# Design review: a minibinder against a Gemmatimonadota glycogen-binding domain protein

The target is an AMP-activated protein kinase glycogen-binding domain-containing protein from a Gemmatimonadota bacterium, possibly a single domain of it.

Target sequence: MRNPTPRRPPTWDPVQRGRAPAAADGEATLAPQIEIRPAGDRGVRLLVRAPGASSVELAADFTDWHPVMLERVMEEGAWQLLLPVASGLHRLNVRIDGGKWIAPAGTTRSADEFGSEVGIVAVP

Starting binder, 65 residues: MEEEERKRRKYFKVLREYERLERYYYRMKRRGHNGRILSQMEIALRYYKSRLARYAFRLREFDER

Computed backbone of the complex, before any changes:
């Protein structure tokens, strides 16, 4: 597709934005990380590490792509969501402090048909 | 924007396909068709529904910019 507007889609850009003006200048200003742990008969526990965040949201195929707020846990910078999730591959995005929806670290990143990046995780 | 309109067209195209399949599924179900056939159609409907939900999510994200 050729037009005068920028060709870059509104997707994940693998090139970092240079110096991020709003990001904390600390050593832990990396992209948020997600980890999935079994939670027995309660399903899975989704853990998102996002130091300095005031809110963390998840949108995923298993939430019918409705945003769900994660709850803060005692460990600083850690957020969780406990829910039943079927075994297999799942697509998700997270949003920190009402920002952009992103594919967090800890996922296989893939561009969808809208040019947006989605995180793919395997649930046992 | 032209990109947004393209995304909306994709959404409505998939929505029409879903609606056609859904109507056919319920017609077959009312007629008491075999559970295997209905199960295959349910899998397809779930796939379309999930895809439509993601498309709607992306359109909402776009409108929020």
């Amino acid at each position: 597709m050729r037009n005068p507007t920028p060709r870059r889609p509104p997707t994940w850009d693998p090139v970092q934005r240079g110096r991020a003006p709003a990001a904390a200048d600390g050593e832990a200003t990396l992209a948020p990380q997600i980890e999935i742990r079994p939670a027995g008969d309660r399903g899975v526990r989704l853990l998102v590490r996002a130091p300095g965040a005031s809110s963390v949201e998840l949108a995923a195929d298993f939430t019918d792509w409705h945003p769900v707020m994660l709850e803060r846990v005692m460990e600083e910078g850690a957020w969780q969501l406990l829910l039943p999730v079927a075994s297999g591959l799942h697509r998700l995005n997270v949003r920190i402090d009402g920002g952009k929806w992103i594919a967090p670290a800890g996922t296989t990143r893939s561009a969808d048909e809208f040019g947006s990046e989605v995180g793919i995780v395997a649930v046992p | 924007m032209e990109e947004e309109e393209r995304k909306r067209r994709k959404y409505f195209k998939v929505l029409r396909e879903y609606e056609r399949l859904e109507r056919y599924y319920y017609r077959m179900k009312r007629r008491g068709h075999n559970g295997r056939i209905l199960s295959q159609m349910e899998i397809a409907l779930r796939y379309y529904k999930s895809r439509l939900a993601r498309y709607a999510f992306r359109l909402r994200e776009f409108d929020e910019r």

The target's site combines aromatic loop residues (W65, W101, F114), an acidic pair (D112, E113) and strand residues such as A59, N93 and S116. The starting binder meets it mainly through helix 2, with helix 1 reaching target E113 and F114. All structures and binding outcomes here are computed, and none comes from an experiment.

## 1. F57L, R60P

The starting design is the current lead. Its F57 rests against target A59, W65 and W101, and its R60 hydrogen-bonds to the W65 backbone. For this variant, the predicted strength of binding shrinks. No reliable pose emerges, but proline probably disturbs helix 2, and leucine offers the tryptophans less surface.

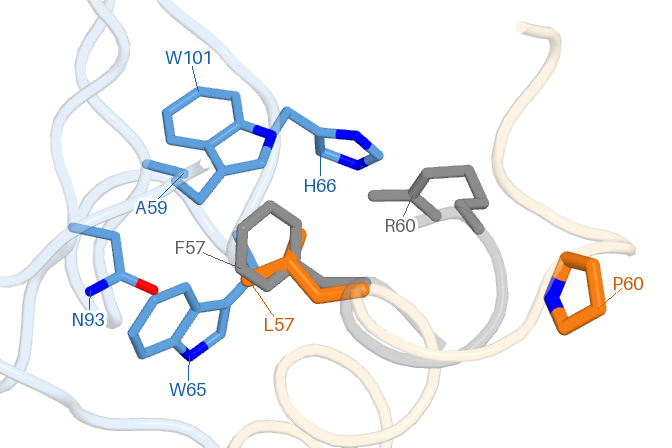
F57L and R60P laid onto the lead's pose near target A59, W65 and W101, with old side chains gray, new ones orange and target residues blue. These views use one predicted model apiece and draw its polar contacts as dashes; the text follows the consensus of the predictions, so the two can differ.

## 2. E2R, R6V, Y55E, E61K

Binder Y55 lies against target E113 and F114, and binder E61 against target W101; E2 and R6 have no stable partner. In silico, these swaps should lower affinity. The binder cannot be placed with confidence. One plausible cause is repulsion between the new E55 and target E113.

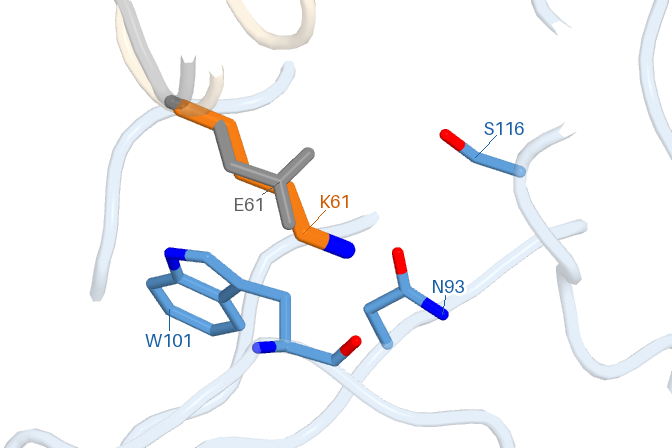
E61K laid onto the lead's pose, with target N93, W101 and S116.

## 3. R54A, F57D

Binder R54 touches target W65 and forms salt bridges with D112 and E113, while binder F57 contacts the tryptophans. After these swaps, the binder is expected to lose affinity relative to the current lead. Its placement is uncertain, but alanine cannot keep those bridges, and aspartate is probably costly to bury among aromatic rings.

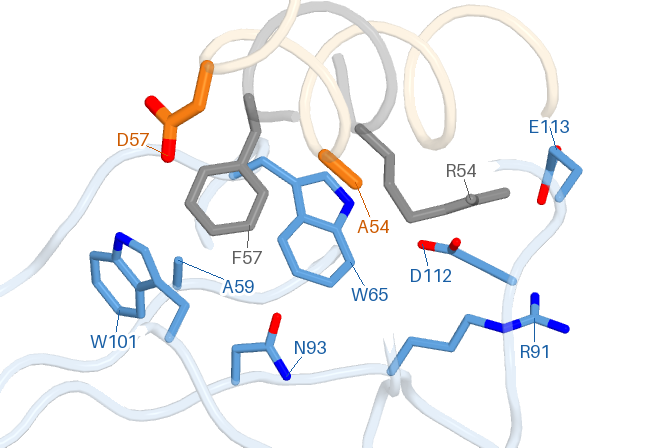
R54A and F57D laid onto the lead's pose, with target W65, W101, D112 and E113.

## 4. K7N, F57E

Binder K7 leans on target F114, and binder F57 on target A59, W65 and W101. The predicted change in binding is a decrease, again without a dependable pose. Each variant lacking F57 fares worse, which suggests the ring matters, although none changes it alone.

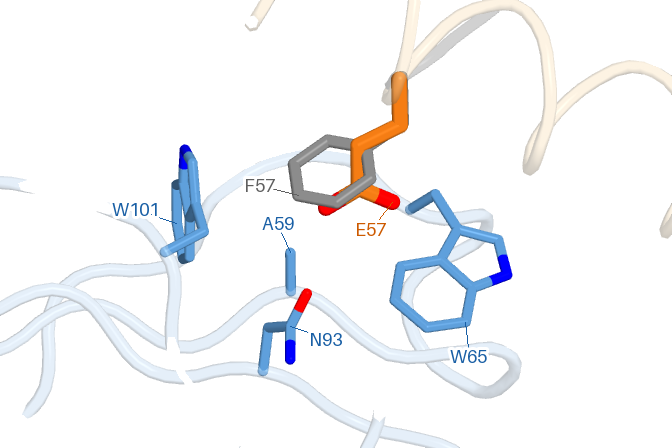
F57E laid onto the lead's pose, with target A59, W65 and W101.

## 5. K10R, E61S

Binder K10 hydrogen-bonds to the target's E113 backbone, and binder E61 meets target W101. Under these swaps, modelled affinity holds about steady, and the lead stays. R10 keeps the hydrogen bond, while S61 only grazes W101, suggesting that a full contact there is dispensable in this variant.

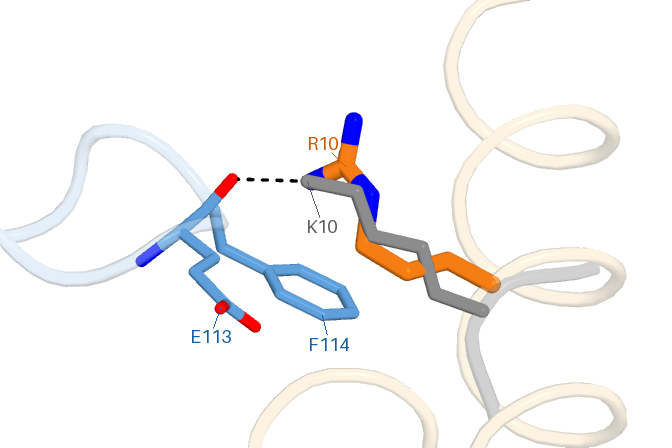
K10R beside target E113 and F114.

## 6. R6I, R65L

Neither binder R6, in helix 1, nor the terminal R65 holds a lasting target contact. The modelled complex is likely about as tight as with the current lead. The pose moves, but the replacements also stay unengaged, which probably explains the tie. Neither is kept.

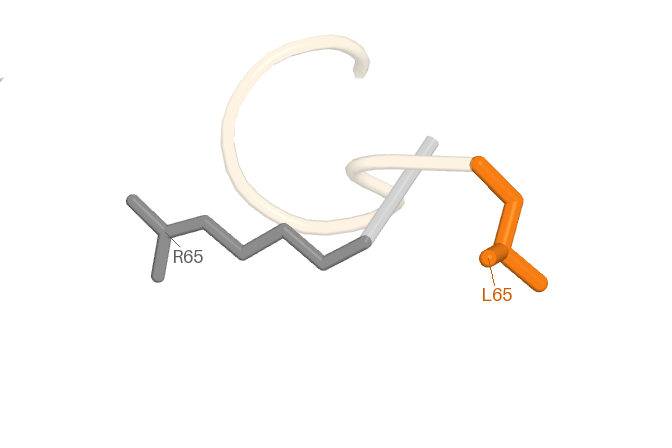
R65L with the old binder laid onto the new pose and no target residue close enough to draw.

## 7. R51K, R58H

Binder R51 pairs with target E113. Binder R58 pairs with target D112, hydrogen-bonds to N93 and touches F114 and S116. For this variant, the predicted strength of binding grows, and it becomes the current lead.

K51 keeps the salt bridge and also lies against E113, while H58 hydrogen-bonds to D112 and touches F114. In the shifted pose, binder R54 and E61 gain hydrogen bonds to target N93 and W101, respectively. The benefit may come from this reseating of helix 2, and neither swap can be credited alone.

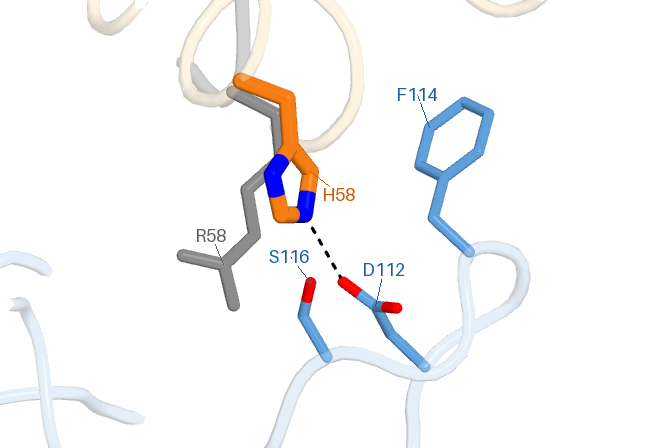
R58H near target D112, F114 and S116, with the old binder laid onto the new pose.

## 8. R6K, K10N

Binder K10 now rests on target F114, while R6 has no regular partner. In silico, the pair should lower affinity. Neither replacement engages the target, so asparagine may be too short to cover the ring as lysine's long hydrocarbon stem does.

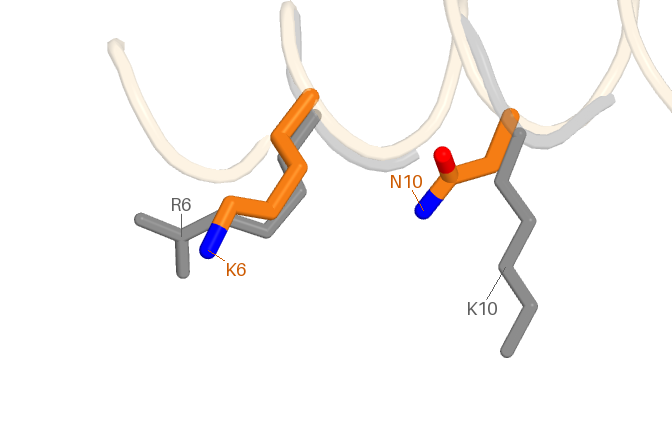
K10N and R6K with the old binder laid onto the new pose and no target residue within drawing range.

## 9. Y47L, R60H

Binder Y47 brushes target P9, and binder R60 hydrogen-bonds to the target's W65 backbone. After these swaps, the binder is predicted to show a loss in affinity. Both contacts disappear, and histidine probably lacks the reach to replace arginine as the backbone's donor.

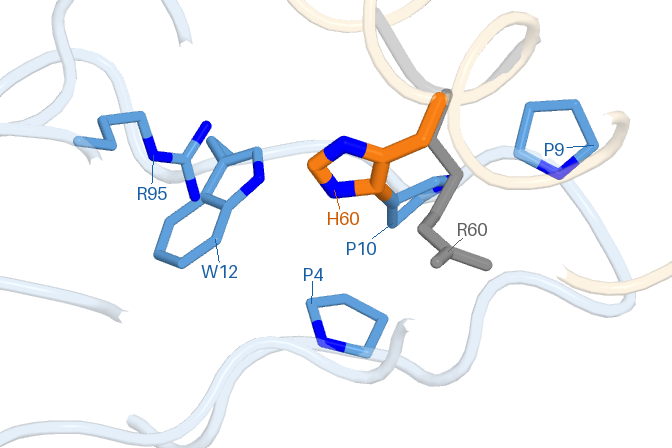
R60H with target P9, W12 and R95, the old binder laid onto the new pose.

## 10. K10Y, K13E, K51H, E61K

Binder K10 touches target F114, K51 pairs with target E113, and E61 hydrogen-bonds to target W101; K13 is unengaged. The modelled complex is likely far looser than with the current lead. No trustworthy pose is available to explain this. Weakening the charge at 51 and reversing it at 61 could both contribute.

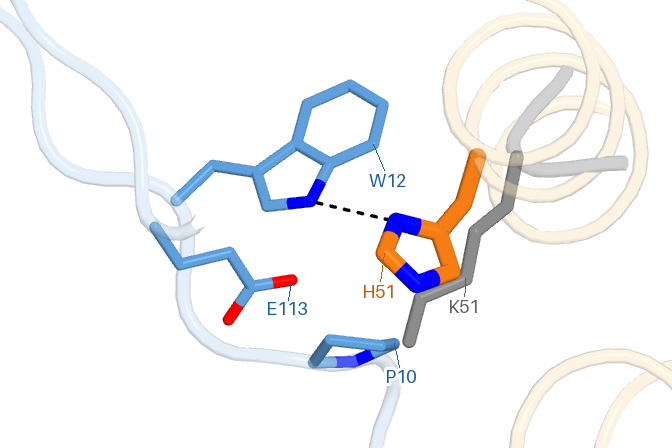
K51H with target P10, W12 and E113.

## 11. K10Q, R60M

Binder K10 covers target F114, and binder R60 bonds to the target's W65 backbone. For this variant, computed binding strength shrinks. Q10 only skims F114, M60 has no stable contact, and binder E61 loses its hydrogen bond to target W101. Methionine's side chain cannot donate a hydrogen bond, which probably accounts for part of the loss.

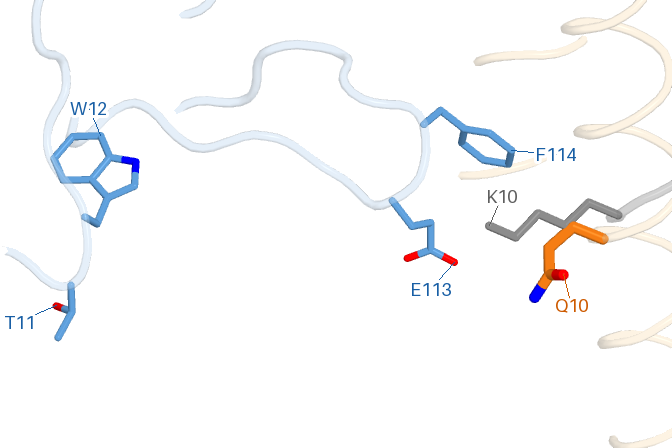
K10Q with target W12, E113 and F114.

## 12. R46N, K51Q

Binder K51 forms a salt bridge with target E113, while R46 has no steady partner. In silico, these swaps should reduce affinity. N46 remains unengaged and Q51 scarcely reaches E113. Losing the charge pair seems to outweigh a new contact between binder R54 and target D112.

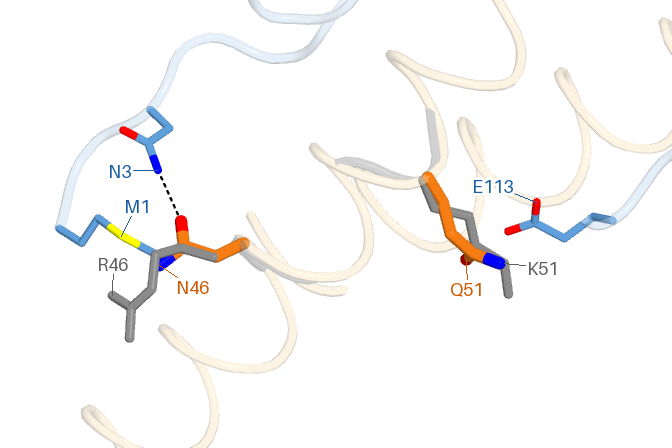
K51Q and R46N with target M1, N3 and E113, the old binder laid onto the new pose.

## 13. K7I, K49R, R54Y, H58R

Binder K7 and H58 touch target F114, H58 also bonds to target D112, and K49 is unengaged. Binder R54 contacts target W65, N93, D112 and V118, but sits near the target's positive R91. After these swaps, the binder is predicted to gain affinity, and all four carry forward.

I7 keeps the F114 contact. Y54 lies against W65, D112 and V118 and hydrogen-bonds to D112. The restored R58 touches target S116 and bonds to N93 and the E117 backbone. As the pose shifts, binder R6 reaches target E113 and F114, and binder F57 reaches N93. Binder K51 and Y55 lose their polar links to E113, as does E61 to target W101. Tyrosine may help by filling the same space without repelling R91, though its effect is not isolated.

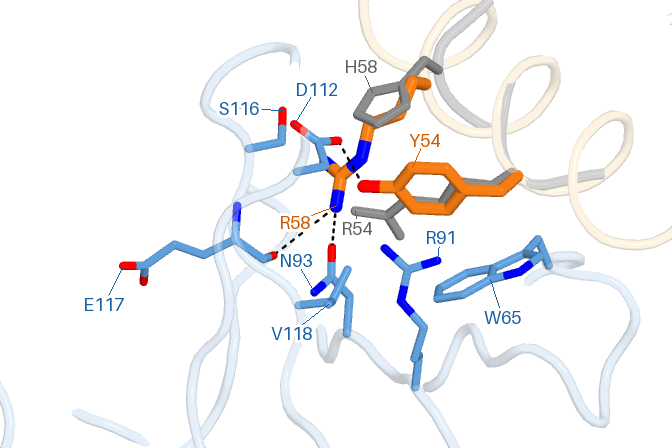
R54Y and H58R among target W65, R91, N93, D112, E117 and V118.

## 14. E3K, K10Y

Binder E3 only grazes target F114, while binder K10 rests on it and now pairs with target E113. The computed change in binding is an increase, making this variant the current lead.

K3 and Y10 both lie against F114, K3 hydrogen-bonds to target S116, and binder Y55 gains contact with target D112. Closer enclosure of F114 plausibly outweighs the loss of bonds from binder positions 6 and 10 to E113. K10Y also appears in variant 10, so that result probably reflects its companion swaps or the different lead.

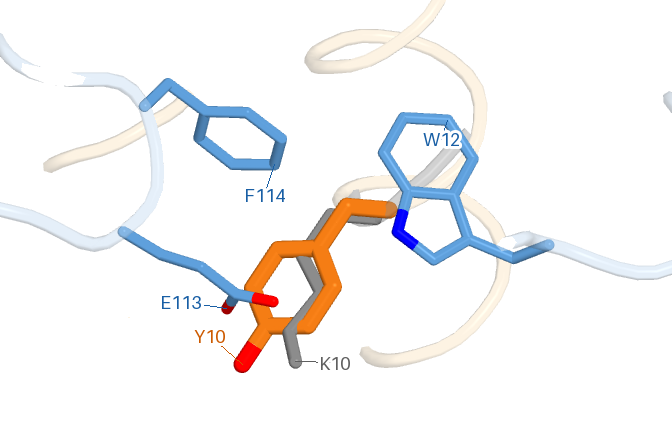
K10Y near target W12, E113 and F114, with the old binder laid onto the new pose.

## 15. Y10H, Y11F, R58Y, E64R

Binder Y10 touches target F114, R58 bonds to target N93 and E117, and E64 pairs with target R95; Y11 is unengaged. Under these swaps, predicted affinity goes down sharply. H10 still meets F114 and F11 stays unengaged, but Y58 retains only the contact with target S116, and R64 faces a like charge. Lost hydrogen bonds and added repulsion probably act together.

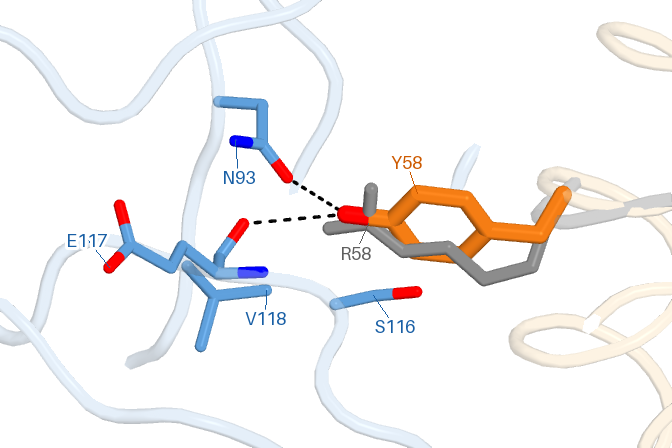
R58Y near target N93, S116 and E117, with the old binder laid onto the new pose.

## 16. R8I, A56Q

Binder R8 brushes target W12, and A56 has no lasting contact. The modelled complex is likely looser than with the current lead. Neither replacement engages the target. In the shifted pose, binder Y55 loses target D112, while binder R6 and Y10 gain target E113. These mixed changes do not clearly explain the result.

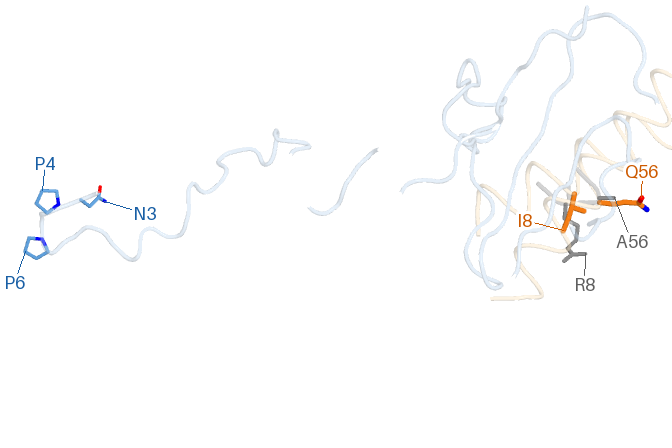
R8I and A56Q with target N3, P4 and P6.

## 17. R8A, A53P, Y54V, R60V

Binder R8 lightly touches target W12, as A53 does target D64 and W65. Binder Y54 spans target W65, D112 and V118, and binder R60 bonds to the W65 backbone. After these swaps, the binder is expected to show a large loss in affinity. P53 presses on D64 and W65, but V54 keeps only W65, and A8 and V60 disengage. Lost contacts and proline strain within helix 2 are both plausible causes.

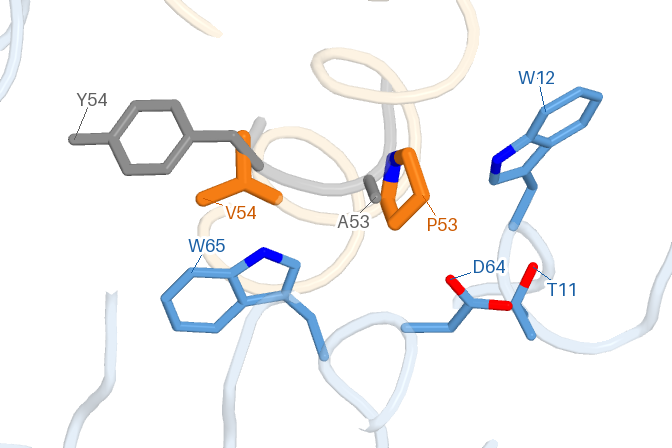
Y54V and A53P near target W12, D64 and W65, with the old binder laid onto the new pose.

## What this target wants from a binder

Variant 14 is the best design overall, with a confidently modelled interface and far better predicted binding than the start. Its net swaps are E3K, K7I, K10Y, K49R, R51K and R54Y.

Final sequence: MEKEERIRRYYFKVLREYERLERYYYRMKRRGHNGRILSQMEIALRYYRSKLAYYAFRLREFDER

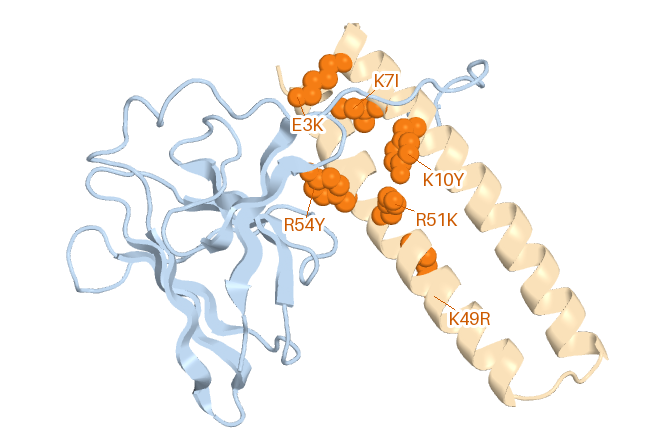
The final complex, with the target pale blue, the binder pale orange and side chains that differ from the start as orange spheres.

On helix 1, the predictions favor surrounding target F114 with hydrocarbon surface: the long stems of K3 and R6, the branched I7 and the ring of Y10, joined by Y55 from helix 2.

On helix 2, they favor an aromatic F57 against target W65 and W101, and an uncharged ring with a donor, Y54, beside target R91 and D112. Long donors suit positions 58 and 60, where arginines reach target N93 and the E117 and W65 backbones, although histidine at 58 serves in an earlier lead. An acid at binder position 64 complements target R95, whereas salt bridges to target E113 appear expendable when other contacts improve.

Because every variant combines swaps, these preferences remain inferences. The predictions disfavor proline in helix 2, acids at 55 or 57, small side chains at 54, neutral amides at 10, and positive charge at 61 or 64.